# A nanobody against thioredoxin domain-containing protein 17

The target is thioredoxin domain-containing protein 17 from Digenea, and the sequence used here may be a single domain of it. The site spans a partly hydrophobic patch of strands, a polar loop and a helical face rich in glutamate.

Target sequence: MCFVHRTMPAEQKFVESIDDLLSTAKAALQKNHHAFVFFSGSTDLKTGDSWCLTCQKAEPVLEDCLKFSKDGDVFMMIEVGTESEWKSPDNKFRTHPVFQLKNIPTVVSLKLTGDDLSVVNRIESTNCHDKAALEKLLNA

Starting nanobody (VHH): QLQLVESGGGLVQAGGSMRLSCAASRNIEKYRVGWHRQAPGKQRELVAKISLIFPYYADSVKGRFTISRDNTKNTVYLQMNSLKVEDTAVYYCAAFDYSIGETYWGQGTQVTVSS

Predicted complex (target, then binder):
């Protein structure tokens, strides 16, 4: 078990829009730090759980692995919508030119080349439960 | 099985503050923890949770409520500030066990906000 509060190098943020995600990522990358994003199915307020069980199972593994990130890094979480919104081929995360999500959960690392963001590494679905894969991604 | 016991509820005037506590019968480090509430005549709804280490808040309480936990005391807290009459509800502590996909609930504690 890993507690990522004050012992965790990466700053952790829940972001509510893609614009906030992109600006937060650019700020860290411009300072030569790393930026990571966890895409998850949205929380159902009646249950308090993400509708996405595989996303739910990724959460504790990510929490344990954030200890491998470094001071100045940023790790963001963003919700991609309800199950019906995610199933739509027009979901803005599926169609986004940088992310082009095919599955959730998804964890990515980003890089900045000039003013352009791109995905460097991508881990999807049940692979987001694999500590070794997550460690490799977060220990950039 | 994990048992959760809420405390700290009661009567408070609008604009006041109150802190709820939730004592767990064993270590809760591996659980997603949260608070839900059920107002009279309404369905139970999420108020706040800690997902990973990120706090999450319903829009109706953002900026007024703060969730926290102290794993050394097996306790979850909800600090409620700037209380409104609309916050009147029974508040339930919840802990989700990721390994089996089950949620444990407390018995609830009544919070009544008077004008």
């Amino acid at each position: 078990m890993c507690f990522v509060h004050r012992t965790m190098p990466a700053e952790q943020k829940f972001v509510e829009s893609i614009d906030d995600l992109l600006s937060t990522a650019k700020a860290a990358l411009q300072k030569n730090h790393h930026a990571f994003v966890f895409f998850s199915g949205s929380t159902d307020l009646k249950t308090g759980d993400s509708w996405c069980l595989t996303c739910q199972k990724a959460e504790p593994v990510l929490e344990d692995c954030l200890k491998f990130s470094k001071d100045g890094d940023v790790f963001m979480m963003i919700e991609v919508g309800t199950e019906s919104e995610w199933k739509s081929p027009d979901n803005k995360f599926r169609t986004h030119p940088v992310f082009q999500l095919k599955n959730i959960p998804t964890v990515v690392s980003l890089k900045l080349t000039g003013d352009d963001l791109s995905v460097v590494n991508r881990i999807e679905s049940t692979n987001c439960h694999d500590k070794a894969a997550l460690e490799k991604l977060l220990n950039a | 099985q994990l048992q959760l016991v809420e405390s700290g509820g009661g009567l408070v005037q609008a604009g006041g503050s109150m802190r709820l506590s939730c004592a767990a019968s064993r270590n809760i480090e591996k659980y997603r923890v949260g608070w839900h509430r059920q107002a009279p005549g309404k369905q139970r709804e999420l108020v706040a949770k800690i997902s990973l280490i990120f706090p999450y808040y319903a829009d109706s309480v953002k900026g007024r409520f703060t969730i926290s936990r102290d794993n050394t005391k097996n306790t979850v807290y909800l600090q409620m500030n700037s209380l409104k009459v609309e916050d009147t509800a029974v508040y339930y502590c919840a802990a989700f066990d990721y390994s089996i996909g089950e949620t444990y609930w407390g018995q609830g504690t009544q919070v009544t906000v008077s004008s």

Numbering is sequential along each chain, with no antibody scheme, and residues belong to the binder unless identified as the target's. Every structure and outcome here reflects a computed picture of the interface, with no laboratory measurement behind it.

At the start, the binding loop CDR2 lies against target Gln12, Phe14, Phe75 and Met77 in the strands. Leu46, Lys49 and Arg32 meet the target loop running from Thr43 to Asp49, while CDR3 reaches target Asp49 and the helical face around target Gln56. Each mutant is built from the best design so far, called the reference, and compared with it.

## The CDR1 margin and the strand patch

Tryptophan in place of Glu29, in CDR1, is predicted to be deleterious. Glu29 has no lasting contact with the target, and the mutant cannot be placed reliably, so contacts do not explain the loss. The starting design remains the reference.

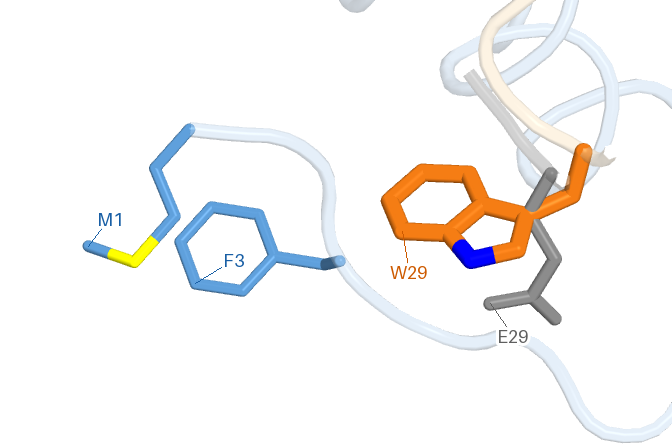
Tryptophan in place of Glu29 is shown with target Met1 and Phe3, with the old side chain gray, the new one orange and target residues blue, as in all close-ups. Dashes in these pictures mark polar contacts in a single prediction; the description keeps to bonds found in a majority of the models.

With asparagine in place of Leu52 and glutamine in place of Phe54, both in CDR2, the modelled interaction gets weaker. In the reference, Leu52 rests against target Glu59, and Phe54 covers target Gln12, Lys13, Phe75 and Met77. The mutant's position is uncertain. Polar amides probably substitute poorly for these nonpolar surfaces, though neither replacement can be blamed separately.

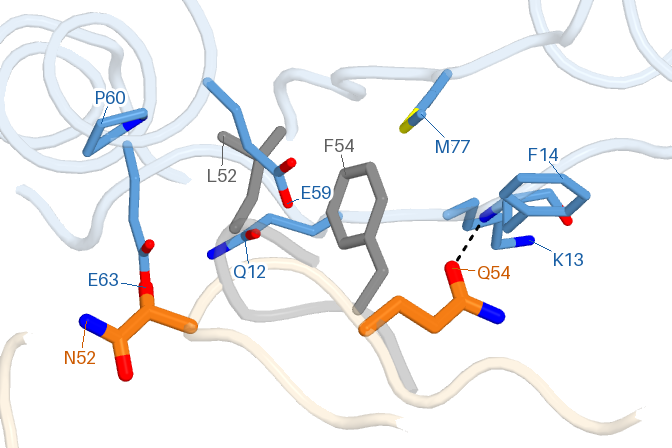
Asparagine in place of Leu52 and glutamine in place of Phe54, with target residues including Phe14, Glu59 and Met77.

A mutant with histidine in place of Phe54 and aspartate in place of Tyr98, in CDR3, scores below the reference. Tyr98 lies along target Gln56, Glu59 and Pro60 and hydrogen-bonds to that glutamate. No dependable arrangement emerges for the mutant. Aspartate may be repelled by the acidic surface, and histidine offers the strands a smaller, more polar ring.

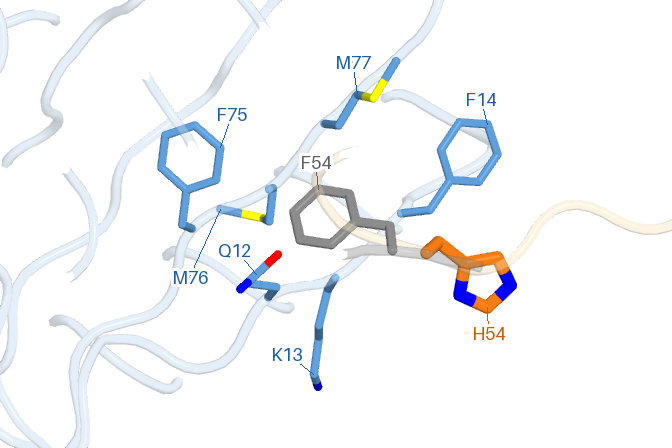
Histidine in place of Phe54, with target residues including Gln12, Phe14, Phe75 and Met77.

## CDR3 and the target's Asp49

Arginine in place of Phe96, in CDR3, makes the modelled interaction much stronger. The phenyl ring simply leans against target Asp49 and Gln56. Arginine stays against the aspartate, forms a salt bridge with it and hydrogen-bonds to the glutamine, although Arg32 loses its close packing with the same aspartate. A positively charged hydrogen-bond donor appears to suit these polar partners far better than a nonpolar ring. This mutant becomes the reference.

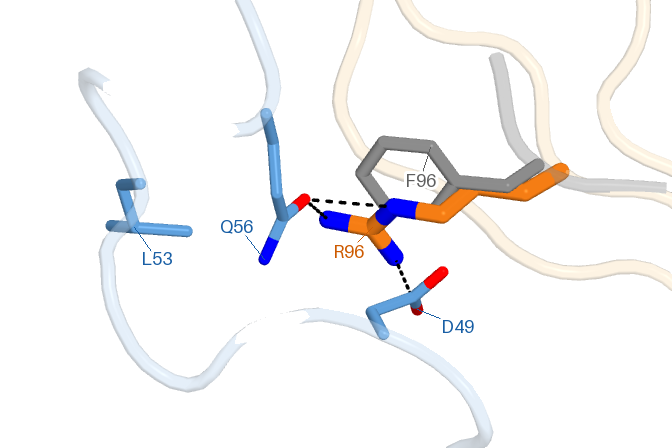
Arginine in place of Phe96, with target Asp49, Leu53 and Gln56.

## CDR2 and its neighboring loops

Tyrosine in place of Phe54 is predicted to be neutral. The ring still touches target Gln12, Lys13 and Phe14 but leaves target Met77. The added hydroxyl seems to be tolerated without benefit, and the reference keeps phenylalanine.

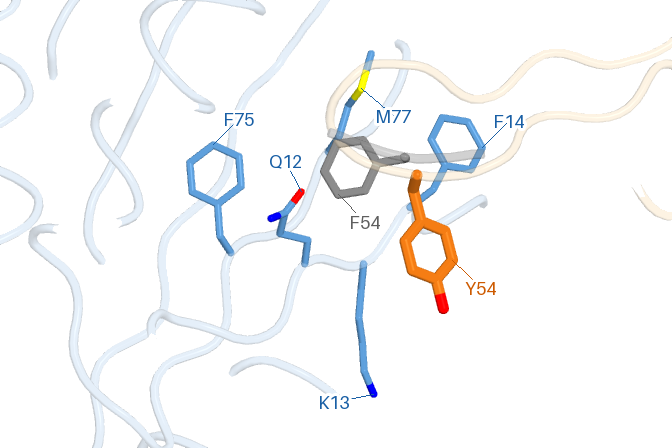
Tyrosine in place of Phe54, with target Gln12, Lys13, Phe14, Phe75 and Met77.

Arginine in place of Lys49 and lysine in place of Leu52 give a CDR2 mutant that underperforms in silico. Arg49 reproduces the original hydrogen bonds to target Thr43 and the backbone of target Gly48. Lys52 gives up leucine's packing against target Glu59 and Glu63, making only a backbone hydrogen bond to the latter. That lost packing is a plausible cause, but a cost from the bulkier arginine cannot be excluded.

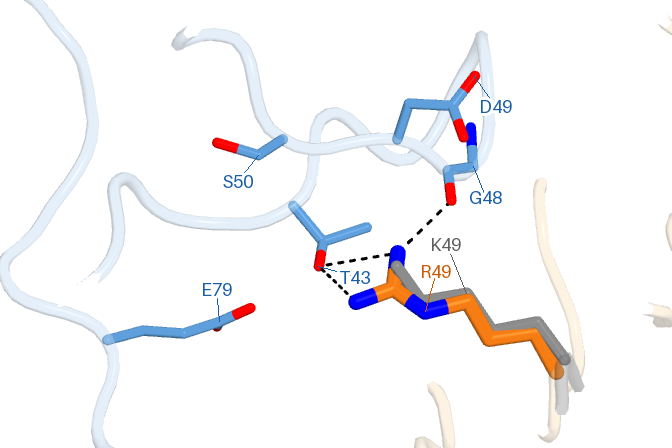
Arginine in place of Lys49, with target residues including Thr43, Gly48 and Asp49.

Glutamate in place of Ser99, in CDR3, scores about level with the reference. Neither side chain engages the target consistently, which probably explains why the added charge matters little. Serine stays.

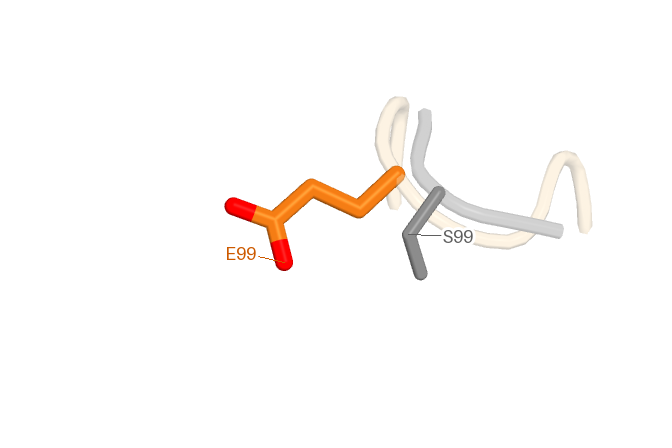
Glutamate in place of Ser99, with no target residue near enough to draw.

With serine in place of Lys49 and asparagine in place of Ile53, the nanobody is predicted to bind far more weakly. Lys49 bonds to the target loop, while Ile53 sits against target Gln12, Glu63 and Phe75. The mutant has no well-defined placement. Serine is probably too short to reach the loop, and asparagine may be too polar beside the target's phenyl ring.

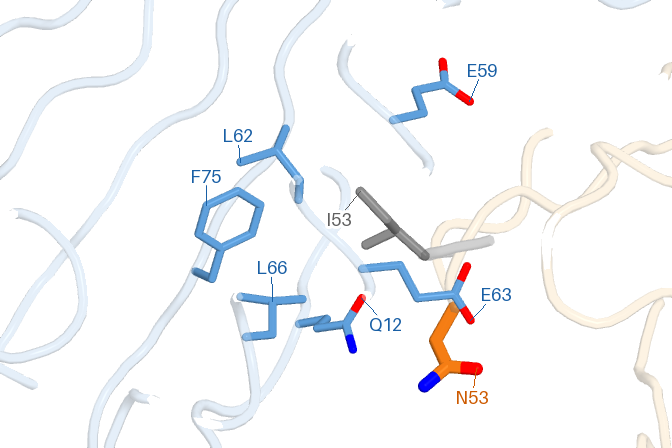
Asparagine in place of Ile53, with target residues including Gln12, Glu63 and Phe75.

Arginine in place of Lys30, in CDR1, leaves the modelled interaction essentially unchanged. The positive charge is conserved, and neither residue holds a persistent target contact in this comparison. The replacement is not carried forward.

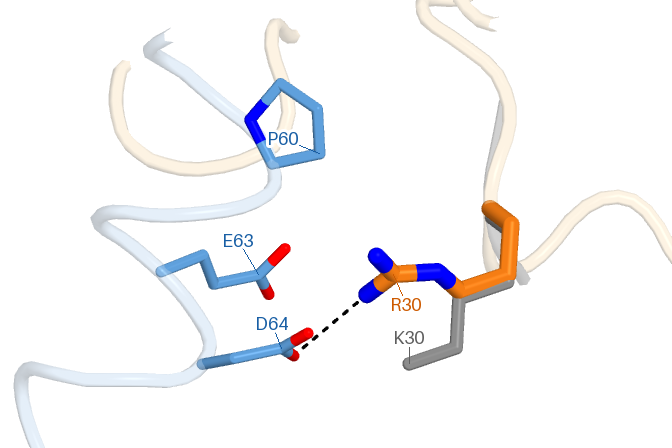
Arginine in place of Lys30, with target Pro60, Glu63 and Asp64.

Phenylalanine in place of Ile53, together with tryptophan in place of Arg96, is predicted to be strongly deleterious. The modelled complex is too uncertain to read. Tryptophan cannot reproduce arginine's salt bridge with target Asp49, and phenylalanine may crowd the space beside target Phe75. Either or both could account for the drop.

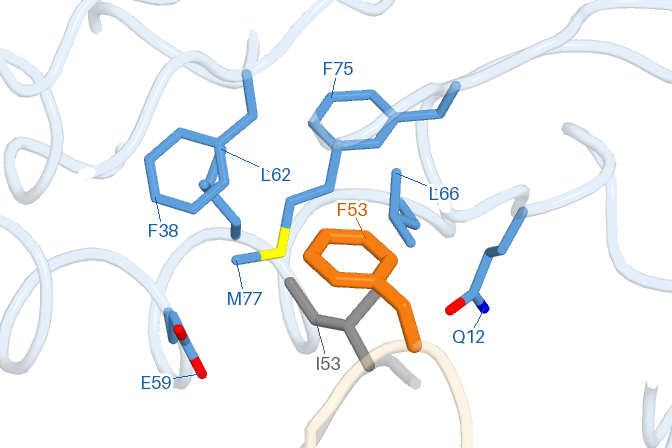
Phenylalanine in place of Ile53, with target residues including Phe38, Leu62, Phe75 and Met77.

## The surface around the target's Phe14

The mutant carrying tyrosine in place of Phe54 and alanine in place of Tyr56, both in CDR2, scores far below the reference. Tyr56 lies against target Phe14 and Thr43, a surface that a methyl group could hardly cover, and the mutant finds no reliable position. Because Tyr54 alone is neutral, suspicion falls on the alanine or on the combination.

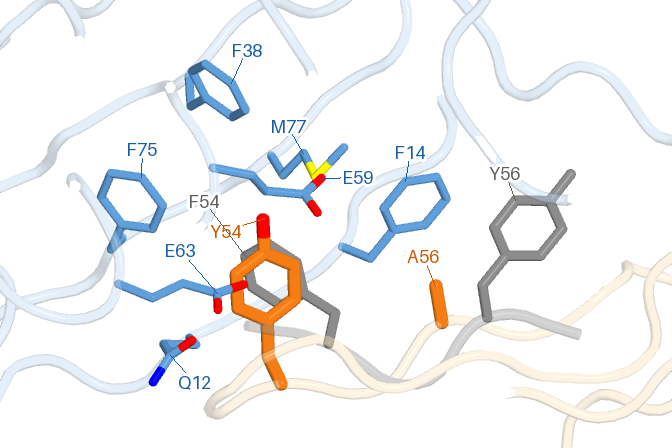
Tyrosine in place of Phe54 and alanine in place of Tyr56, with target residues including Gln12, Phe14 and Met77.

Leucine in place of Ile53, paired with tyrosine in place of Phe54, outperforms the reference in silico. Leu53 keeps target Gln12 but loses target Glu63 and Phe75, and Tyr54 retains only target Phe14. These sparser contacts do not explain the gain. Since Tyr54 alone is neutral, leucine's different branching probably contributes, by itself or with the tyrosine. Both replacements enter the reference.

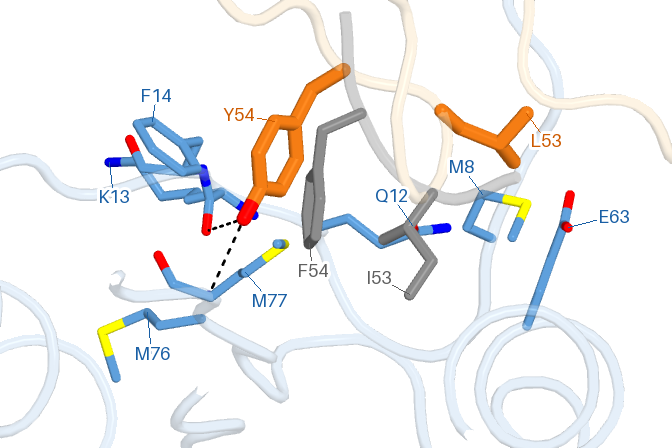
Leucine in place of Ile53 and tyrosine in place of Phe54, with target residues including Gln12, Phe14 and Glu63.

With phenylalanine in place of Tyr56 and tyrosine in place of Arg96, the modelled interaction gets much weaker. Phe56 keeps target Phe14 and Thr43 and adds target Leu45 and Glu79. Tyr96, however, only grazes target Asp49 and Gln56, so the salt bridge and hydrogen bond are gone. Their loss is the likelier cause, although the two replacements are not separated.

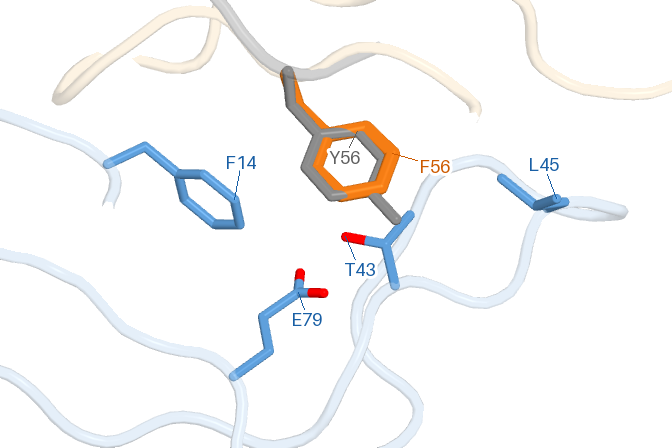
Phenylalanine in place of Tyr56, with target Phe14, Thr43, Leu45 and Glu79.

Arginine in place of Tyr56 and phenylalanine in place of Tyr98 together underperform by a wide margin in silico. Arg56 stays against target Phe14, hydrogen-bonds to target Thr43 and forms a salt bridge with target Glu79, while Leu52 gains target Leu62. Phe98 keeps target Gln56 and Pro60 but loses target Glu59 and Asp49, including the hydrogen bond to the aspartate. The missing hydroxyl may matter, or arginine may cost more to desolvate than its new bonds repay.

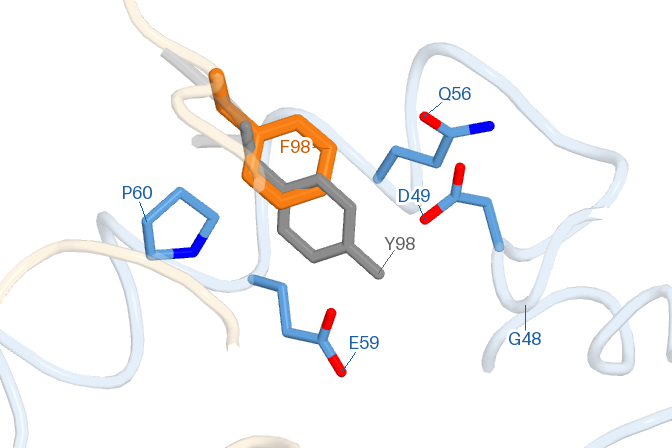
Phenylalanine in place of Tyr98, with target Gly48, Asp49, Gln56, Glu59 and Pro60.

A mutant with phenylalanine in place of Tyr54 and isoleucine in place of Tyr56 is predicted to bind more weakly. Phe54 spreads beyond target Phe14 to target Gln12, Lys13, Phe75 and Met77, whereas Ile56 keeps target Phe14 and loses target Thr43. The wider contact does not rescue the pair, and the contacts leave the cause unclear.

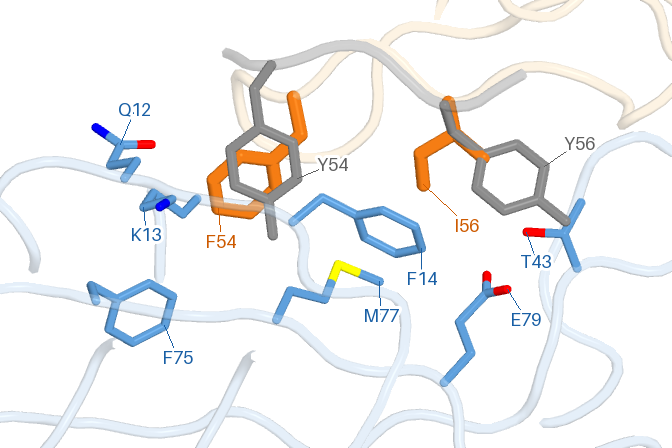
Phenylalanine in place of Tyr54 and isoleucine in place of Tyr56, with target residues including Phe14, Thr43 and Met77.

## The polar loop and the helical face

Glutamine in place of Lys49 with histidine in place of Leu52 scores far below the reference. Gln49 still bonds to the backbone of target Gly48 but loses target Thr43. His52 trades target Glu59 and Met77 for target Pro60 and a hydrogen bond to target Glu63. Elsewhere, Arg32 gains contact with target Gly48, but hydrogen bonds disappear from Ser51 to target Glu59 and from Arg96 to target Gln56. The pair seems to disturb the fit well beyond the replaced positions.

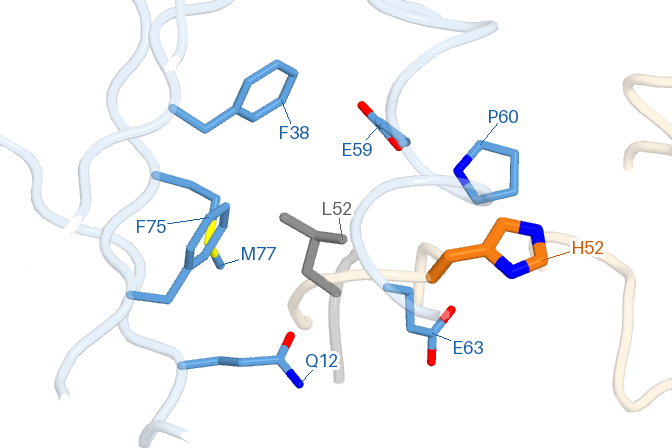
Histidine in place of Leu52, with target residues including Glu59, Pro60, Glu63 and Met77.

## CDR1 and the far end of CDR2

Methionine in place of Tyr31, in CDR1, together with leucine in place of Tyr56 is predicted to be beneficial. Position 31 has no stable target contact before or after. Leu56 keeps target Phe14 and gives up target Thr43, just as Ile56 does, so these contacts alone do not explain the gain. Framework His36 gains a hydrogen bond to the backbone of target Lys46, and Leu53 gains a backbone hydrogen bond to target Gln12, suggesting a subtle reseating. Neither replacement can be credited alone, and both are carried forward.

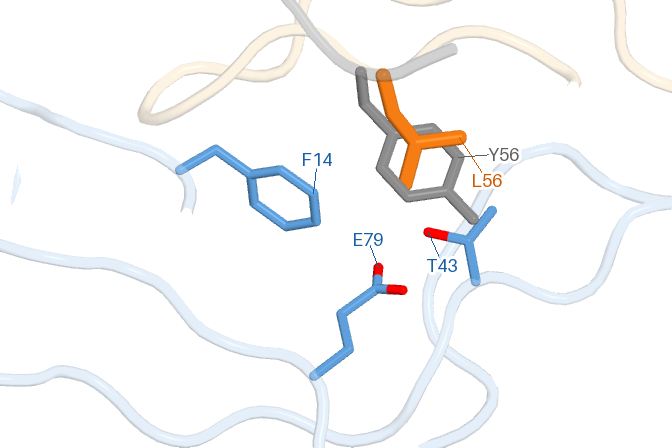
Leucine in place of Tyr56, with target Phe14, Thr43 and Glu79.

With isoleucine in place of Pro55, in CDR2, the nanobody is predicted to bind more tightly. Both residues merely brush target Phe14, and Leu56 loses its contact with that ring, so direct contacts offer no explanation. Removing proline's backbone constraint may let neighboring residues settle better. This mutant becomes the reference.

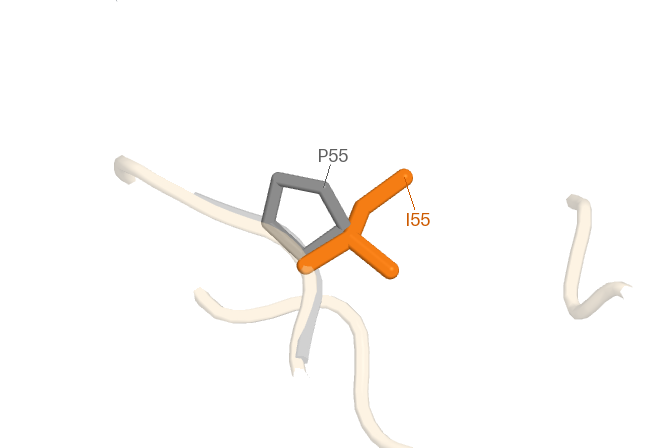
Isoleucine in place of Pro55, with no target residue close enough to show.

## The whole interface

The best design carries Met31, Leu53, Tyr54, Ile55, Leu56 and Arg96. It scores far above the start, and its interface is predicted with confidence.

Final sequence: QLQLVESGGGLVQAGGSMRLSCAASRNIEKMRVGWHRQAPGKQRELVAKISLLYILYADSVKGRFTISRDNTKNTVYLQMNSLKVEDTAVYYCAARDYSIGETYWGQGTQVTVSS

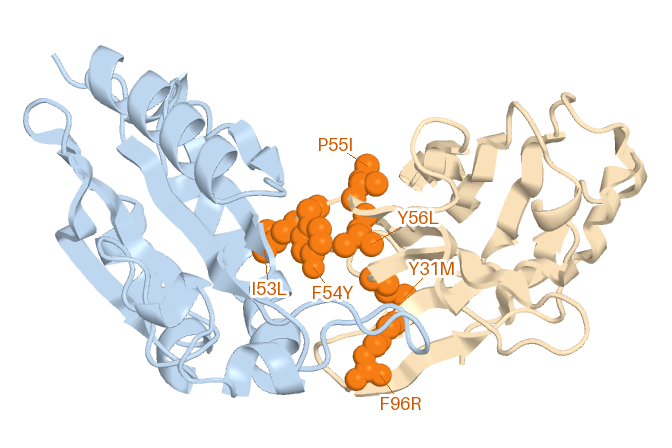
The final complex, with the target pale blue, the binder pale orange and side chains that differ from the start as orange spheres.

The predictions favor arginine at position 96, bonded to target Asp49 and Gln56, as the clearest single gain. Tyr98 supports it with a hydrogen bond to the same aspartate and a ring against the helical face. Lys49 supplies a long hydrogen-bond donor to the target loop, alongside Arg32, His36 and Leu46, which are never varied.

Between strands and helix, the predictions favor leucines at 52 and 53 and an aromatic ring at 54. In the final model, Leu53 nestles among target Phe38, Leu62, Phe75 and Met77, while Tyr54 meets target Phe14 and Met77 and hydrogen-bonds to target Glu79. Isoleucine is preferred to proline at 55, and leucine is accommodated at 56.

The predictions disfavor aromatic rings at 96. On the less certain evidence of paired replacements, they also argue against polar residues at 52 and 53, a shorter side chain at 49, alanine at 56 and the removal of Tyr98.